# Nanobody design against a DUF3788 domain-containing protein

The target is a DUF3788 domain-containing protein from Bacteroidota.

Target sequence: MDDLSIFPDKAKKPTENNLASKLGKTHDLWKKINSLVLEKYPEGAEEWFYSGKKYGWNYRIKDKKRAIIYFSPRDNFFKAGFIFGNRALKDIMESTISDTIKEELRRAPKYGEGTGLRLDIINDGIIPDIEQLINFKLKY

Starting nanobody, numbered sequentially along its chain: QLQLVESGGGLVQAGGSMRLSCAASRNITNATVGWHRQAPGKQRELVAKIFKEFINYADSVKGRFTISRDNTKNTVYLQMNSLKVEDTAVYYCAAHDFDTAKTYWGQGTQVTVSS

The two are predicted to dock like this:
């Protein structure tokens, strides 16, 4: 299922070894993105959370108000998730973020919390965009 | 507050090479820096961008162009090989600043590839 974590069982909270095994080569990218967030916001609180049978176990880094970023583990890759308010969206659309990401945001459904973005992290080519997205998230 | 100055453009024959430089007014070690180009009558498009060791290239330039940087000189380079007439454009340096989350642009340098 496209929405379901590779860790679906509520009774089996993921360990670091579980994560490394399932992510394969992309585990290094997960750690790198995690480090980028914490370098920019050292007080970030990291946690696994279970979101029911539809979504399973996922991971987030939070400040006191909201998640800065979500991580959704899959088989040999993961998804990075953001929720952006309107000011951040305006900045993103005027930025050097790749056109593919901008188009994804244009199509994304809007919710009370903002506009969701979920990106597949398969290789390191996306890291420059991820760095910029973190900056936009932390600005507002 | 961050100034970017491009240099190295000019006229080159198809199949030739050229190196562009983008000099920044201050330290860009932790910035995302890239090259964009705009051909006459077209939208500005990404060519390449770099953040630390991570690089993204447009498909149209992969294998021909190489982005690099020298943090001791606050400079980003674009090495352009096997140039084509289609590469003719004004090339702009752009930087995304961590502290402000703003994009800063240079004034551009013309690259003209003749057949």
């Amino acid at each position: 299922m496209d929405d379901l974590s590779i860790f679906p069982d509520k009774a089996k909270k993921p360990t670091e070894n579980n994560l490394a095994s399932k992510l394969g080569k992309t585990h290094d990218l997960w750690k790198k993105i995690n480090s980028l967030v914490l370098e920019k916001y050292p007080e970030g609180a990291e946690e696994w959370f279970y979101s029911g049978k539809k979504y399973g176990w996922n991971y987030r880094i939070k400040d006191k108000k909201r998640a800065i970023i979500y991580f959704s583990p899959r088989d040999n890759f993961f998804k990075a998730g953001f929720i952006f308010g309107n000011r951040a969206l305006k900045d993103i659309m005027e930025s050097t973020i790749s056109d593919t990401i901008k188009e994804e945001l244009r199509r994304a459904p809007k919710y009370g919390e903002g506009t969701g973005l979920r990106l597949d992290i398969i290789n390191d080519g996306i890291i420059p965009d991820i760095e910029q997205l973190i900056n936009f998230k932390l600005k507002y | 507050q961050l100034q970017l100055v491009e240099s190295g453009g000019g006229l080159v024959q198809a199949g030739g090479s050229m190196r562009l430089s983008c000099a920044a007014s201050r330290n860009i070690t932790n910035a995302t820096v890239g090259w964009h180009r705009q051909a006459p009558g077209k939208q500005r498009e990404l060519v390449a961008k770099i953040f630390k060791e991570f690089i993204n290239y447009a498909d149209s330039v992969k294998g021909r162009f190489t982005i690099s940087r020298d943090n001791t000189k606050n400079t980003v380079y674009l090495q352009m090989n096997s140039l084509k007439v289609e590469d003719t454009a004004v090339y702009y340096c752009a930087a995304h600043d961590f502290d402000t989350a703003k994009t800063y642009w240079g004034q551009g340098t013309q690259v003209t590839v003749s057949s």

All structures and binding outcomes here come from computation, not from measurement.

## 1. His96Phe

His96Phe, in the binder's CDR3, is predicted to weaken binding greatly. In the parent (the best design so far, here the starting one), His96 rests against target Gln132, Asn135 and Phe136 and hydrogen-bonds to Asn135. Phenylalanine cannot form that bond, which may matter, but the variant has no reliably modelled pose in which to check.

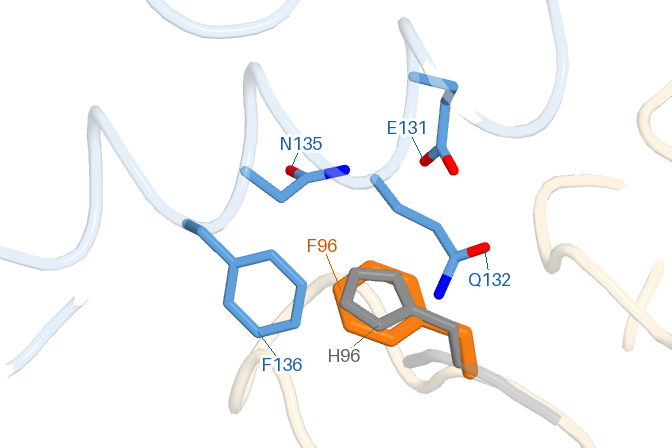
His96Phe beside target Glu131, Gln132, Asn135 and Phe136, with the old side chain gray, the new one orange and target residues blue. Only one of the repeated predictions is pictured each time, with dashes for its possible hydrogen bonds; the text goes by what most predictions agree on, which may be fewer bonds.

## 2. Asn56Leu

The predicted effect of Asn56Leu, in CDR2, is strongly negative. The parent's asparagine hydrogen-bonds to the backbone of target Gly125, whereas leucine only grazes target Ser98, Gly125, Pro128 and Asp129. It seems to give up a polar contact without gaining useful packing.

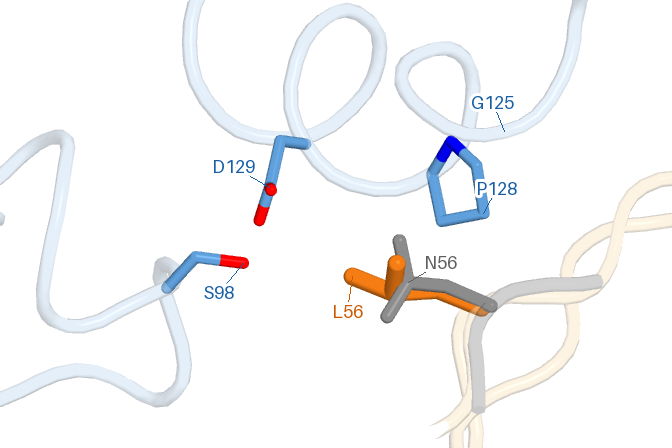
Asn56Leu with target Ser98, Gly125, Pro128 and Asp129.

## 3. His96Leu

His96Leu, in CDR3, underperforms the parent in silico by a wide margin. No dependable pose emerges. An aliphatic and an aromatic replacement have now both fared poorly, suggesting that hydrophobic bulk cannot stand in for histidine's hydrogen bond to target Asn135.

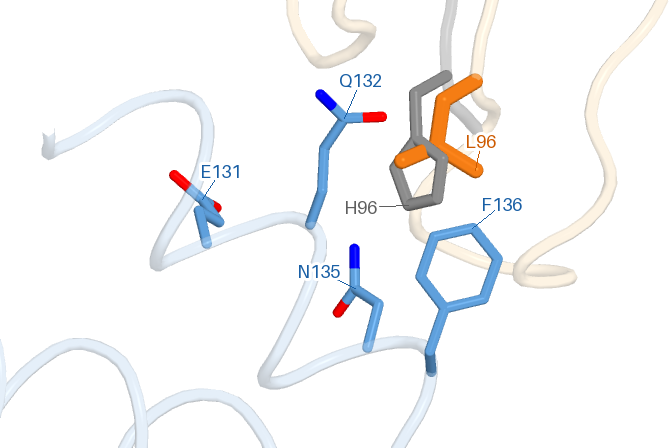
His96Leu with target Glu131, Gln132, Asn135 and Phe136.

## 4. Glu53Met/Thr100Ser

Glu53Met/Thr100Ser, spanning CDR2 and CDR3, is predicted to be very harmful. Binder Glu53 only brushes target Lys32, and methionine finds no lasting partner. The backbone hydrogen bond from binder Thr100 to target Lys139 fades to a marginal contact with serine. Binder Lys52 also leaves the like-charged target Lys32, but any relief appears insufficient. Neither substitution can be blamed separately.

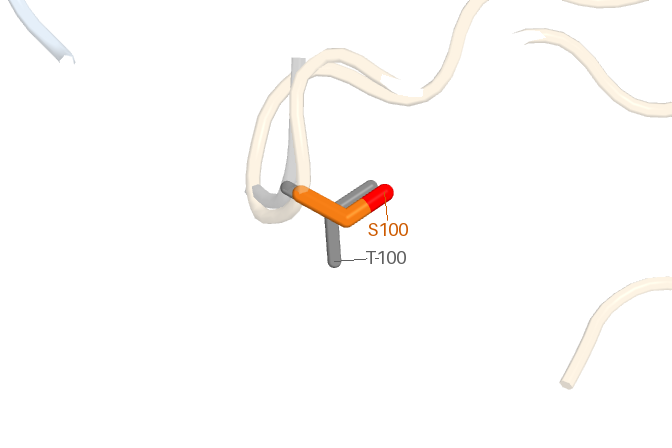
Thr100Ser, with no target residue near enough to draw.

## 5. Thr32Val

Thr32Val, in CDR1, is predicted to strengthen binding, and this variant becomes the parent. Threonine hydrogen-bonds to target Glu131 and lies against Gln132, while valine packs against both helix residues. Exchanging a hydroxyl for a methyl keeps the branched shape, so the site may reward nonpolar fit more than that hydrogen bond.

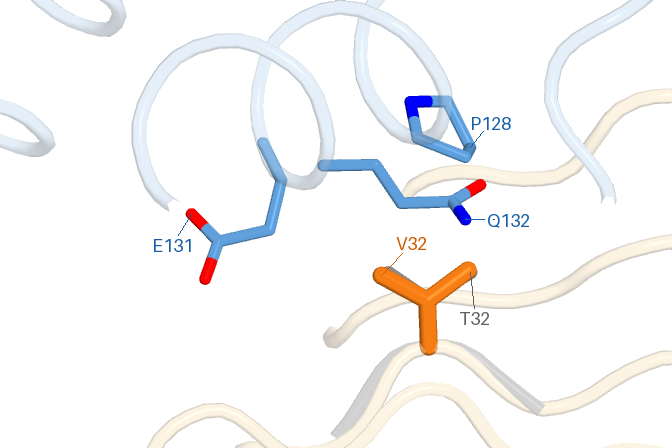
Thr32Val with target Pro128, Glu131 and Gln132.

## 6. His96Phe

Made on the Val32 parent, His96Phe is inferior by the score. The phenyl ring keeps histidine's packing against target Gln132, Asn135 and Phe136 but lacks the hydrogen bond to Asn135, and binder Ala101 loses contact with target Phe136. This supports the inference that histidine supplies more than a ring.

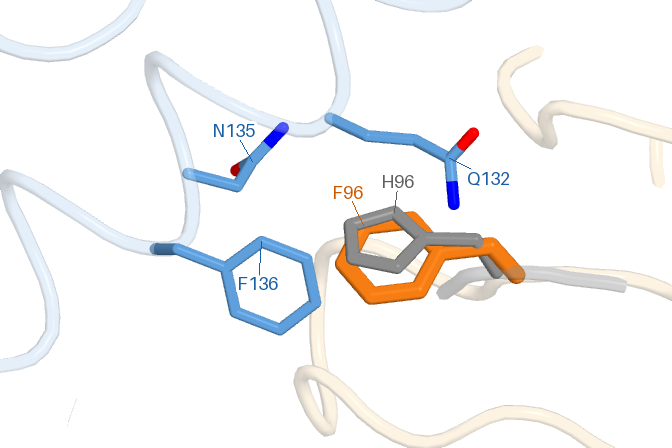
His96Phe with target Gln132, Asn135 and Phe136.

## 7. Ala101Trp

Ala101Trp, in CDR3, is predicted to weaken binding sharply. Alanine sits against target Asn135 and Phe136; tryptophan meets Asn135, Leu138 and Lys139, and the binder shifts. New contacts form, including hydrogen bonds to target Ser98 and Asp99, but binder Val32 parts from target Glu131, and binder Lys49 loses its packing on target Pro128 and its bond to Gln132. The indole is probably too large for the original arrangement.

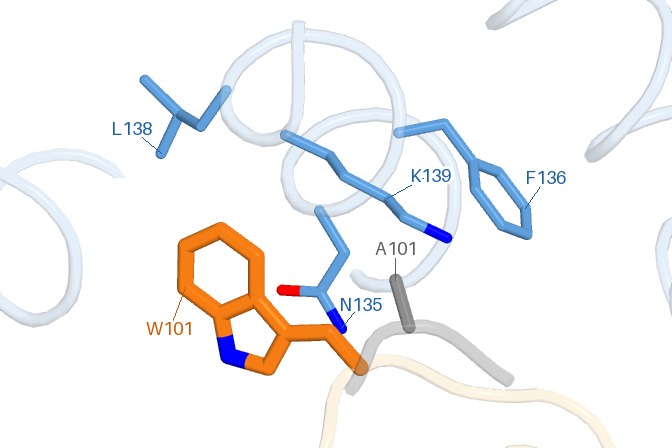
Ala101Trp with target Asn135, Phe136, Leu138 and Lys139.

## 8. Lys49Thr/Ala101Trp

Lys49Thr/Ala101Trp is far inferior to the parent by the score. In the parent's CDR2, Lys49 hydrogen-bonds to target Gln132 and the Thr96 backbone, lies against Pro128 and forms a salt bridge with Asp129. Threonine is shorter and uncharged, but the variant cannot be placed with confidence, and the tryptophan alone could account for the poor result.

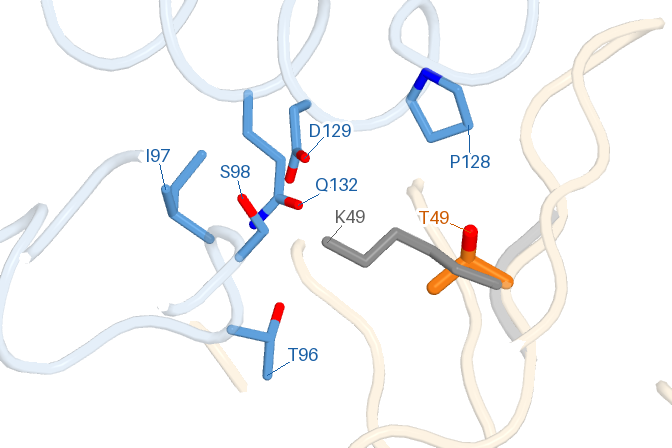
Lys49Thr, with the variant overlaid on the parent's pose, near target Thr96, Pro128, Asp129 and Gln132.

## 9. Phe54Tyr/Asn56Ser

For the CDR2 pair Phe54Tyr/Asn56Ser, the predicted effect is negative. Tyrosine preserves phenylalanine's contacts with target Lys32, Asp124, Ile127 and Pro128. The shorter serine hardly reaches target Gly125 and loses the hydrogen bond to its backbone. That loss is a plausible cause, though the substitutions are not tested apart.

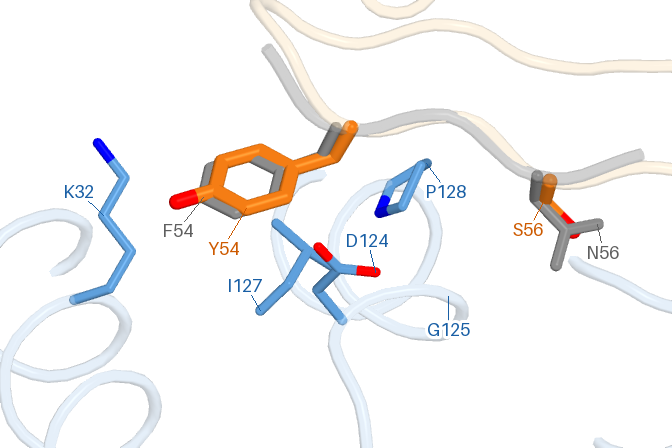
Phe54Tyr/Asn56Ser with target Lys32, Asp124, Gly125, Ile127 and Pro128.

## 10. Glu53Tyr/Ala101Leu

Glu53Tyr/Ala101Leu underperforms badly in silico. In the parent, Glu53 lies at the fringe by target Lys32, while Ala101 fits against target Asn135 and Phe136. Leucine might crowd that helix, but with two changes and no trustworthy pose, the cause stays open.

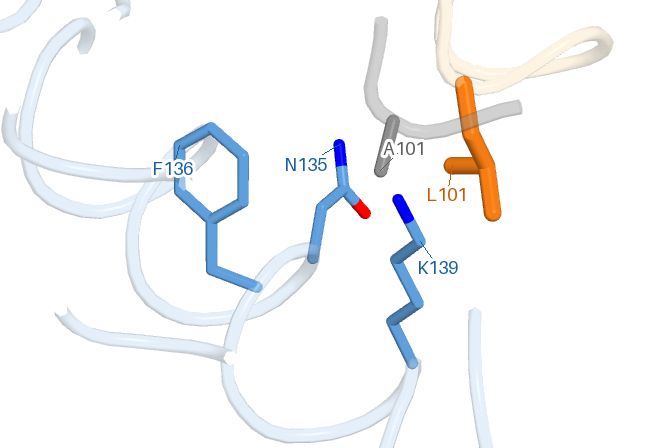
Ala101Leu with target Asn135, Phe136 and Lys139.

## 11. Val32Asn

Val32Asn, in CDR1, is predicted to be highly harmful. Valine packs against target Glu131 and Gln132, and the variant's pose is too uncertain to compare. Asparagine is polar and lacks the beta branch that valine and threonine share, so shape and polarity may both count.

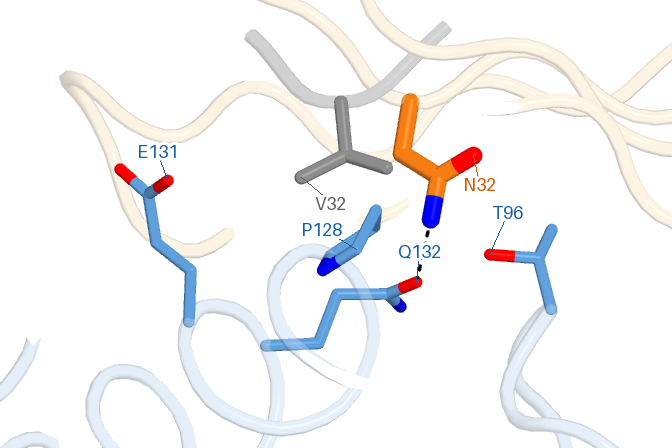
Val32Asn with target Thr96, Pro128, Glu131 and Gln132.

## 12. Phe54Tyr/His96Phe

Together, Phe54Tyr/His96Phe are predicted to weaken binding. Binder Tyr54 retains target Asp124, Ile127 and Pro128 but loses Lys32, and binder Phe96 again packs without bonding to target Asn135. Elsewhere, binder Leu46, Phe98 and Thr103 gain contacts while Val32 and Lys49 lose some. His96Phe already underperforms alone, so this says little about the tyrosine.

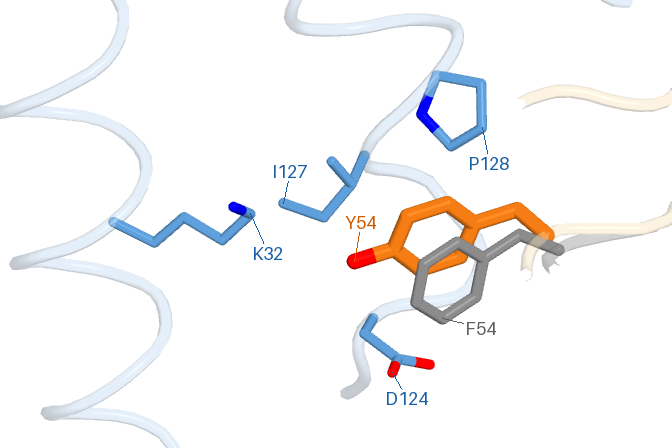
Phe54Tyr, with the parent overlaid on the new pose, near target Lys32, Asp124, Ile127 and Pro128.

## 13. Lys52Asn/Ala94Gly

Lys52Asn/Ala94Gly, in CDR2 and CDR3, has a large negative predicted effect. Binder Lys52 forms a salt bridge with target Glu39, whereas asparagine holds no stable contact. Binder residue 94 only skims target Thr96 in either form. Contacts appear at target Ser98 and Asp99, and binder Val32 loses target Glu131. The missing charge or glycine's added flexibility could each contribute.

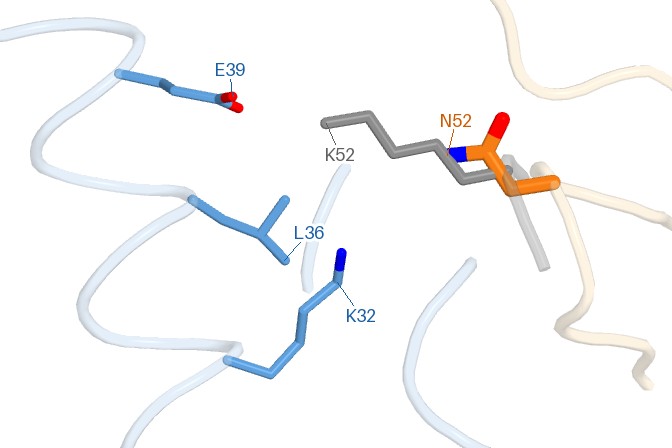
Lys52Asn with target Lys32, Leu36 and Glu39.

## 14. Ile55Tyr/Ala101Val

Ile55Tyr/Ala101Val, in CDR2 and CDR3, outperforms the parent in silico, and both substitutions are carried forward. Valine keeps alanine's contacts with target Asn135 and Phe136 and adds Lys139. Tyrosine, like isoleucine, stays peripheral, brushing target Gly125 and now Pro128. Binder Asn56 and Phe98 gain packing against target Gly125 and Leu138 respectively, while binder His96 loses its packing against target Asn135. A modest enlargement at position 101 may suit the helix, but the credit belongs to the pair.

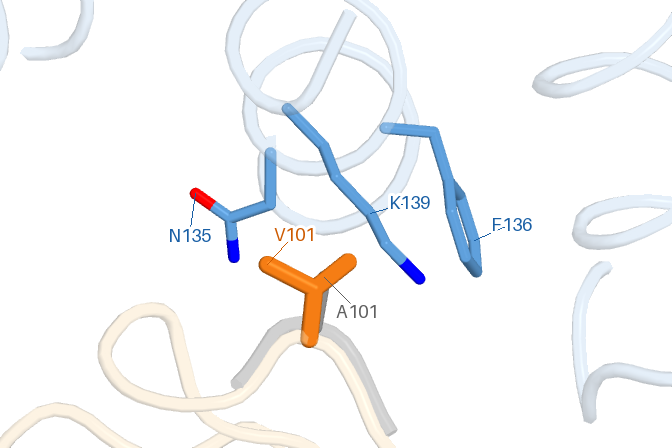
Ala101Val with target Asn135, Phe136 and Lys139.

## 15. Thr100Glu

Thr100Glu, in CDR3, is predicted to be harmless but no real help, so the parent stays. Thr100 has no persistent target contact in this parent, and glutamate makes none either, which probably explains the tolerance. Binder Lys52 comes near the like-charged target Lys32 without evident cost.

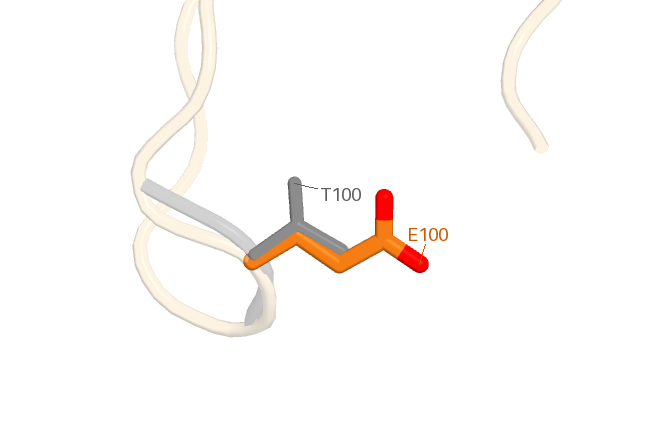
Thr100Glu, with no target residue close enough to show.

## 16. Lys49His

Lys49His, in CDR2, is predicted to be helpful and is kept. Histidine retains the hydrogen bond to the target's Thr96 backbone and the packing against Pro128, but gives up the Asp129 salt bridge and the Gln132 hydrogen bond. Binder Val32 now also meets target Thr96 and Pro128, and the binder's framework His36 hydrogen-bonds to target Thr96. A closer fit around that target loop may outweigh further losses: binder Lys52's salt bridge to target Glu39, binder Asn56's bond to target Gly125 and binder Phe98's packing against target Asn135.

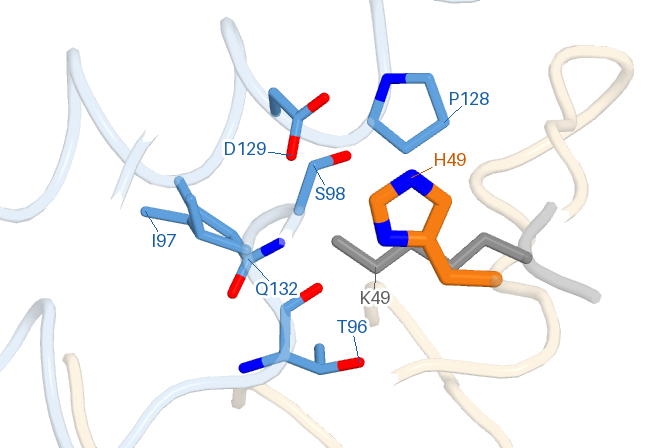
Lys49His with target Thr96, Ile97, Ser98, Pro128, Asp129 and Gln132.

## The resulting design

The best design carries Thr32Val/Lys49His/Ile55Tyr/Ala101Val. It is far superior to the starting nanobody by the score, and its interface is confidently modelled.

Final sequence: QLQLVESGGGLVQAGGSMRLSCAASRNITNAVVGWHRQAPGKQRELVAHIFKEFYNYADSVKGRFTISRDNTKNTVYLQMNSLKVEDTAVYYCAAHDFDTVKTYWGQGTQVTVSS

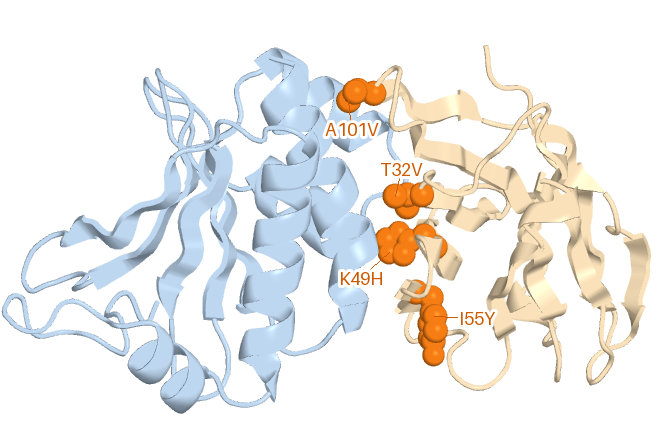
The final complex, with the target pale blue, the binder pale orange and side chains that differ from the start as orange spheres.

## What the predictions favor

Along the target helix from Ile127 to Lys139, the predictions favor compact side chains at binder positions 32 and 101. Valine does best at both, although at 101 it is tested only alongside Tyr55. Binder position 96 favors histidine, which can both pack and hydrogen-bond to target Asn135. Histidine also suits binder position 49, joining binder Val32 and His36 around target Thr96.

The binder's aromatic Phe51 and Phe54 cover target Ile127 and Pro128, though neither is varied alone. Beside target Gly125, asparagine remains the preferred residue at binder position 56, even though it ends up packing there without its hydrogen bond.

The predictions argue against phenylalanine or leucine at binder position 96, leucine at 56, asparagine at 32 and tryptophan at 101. They do not require every salt bridge to survive: on this surface, close fit and well-placed hydrogen bonds appear able to make up for lost charge pairs.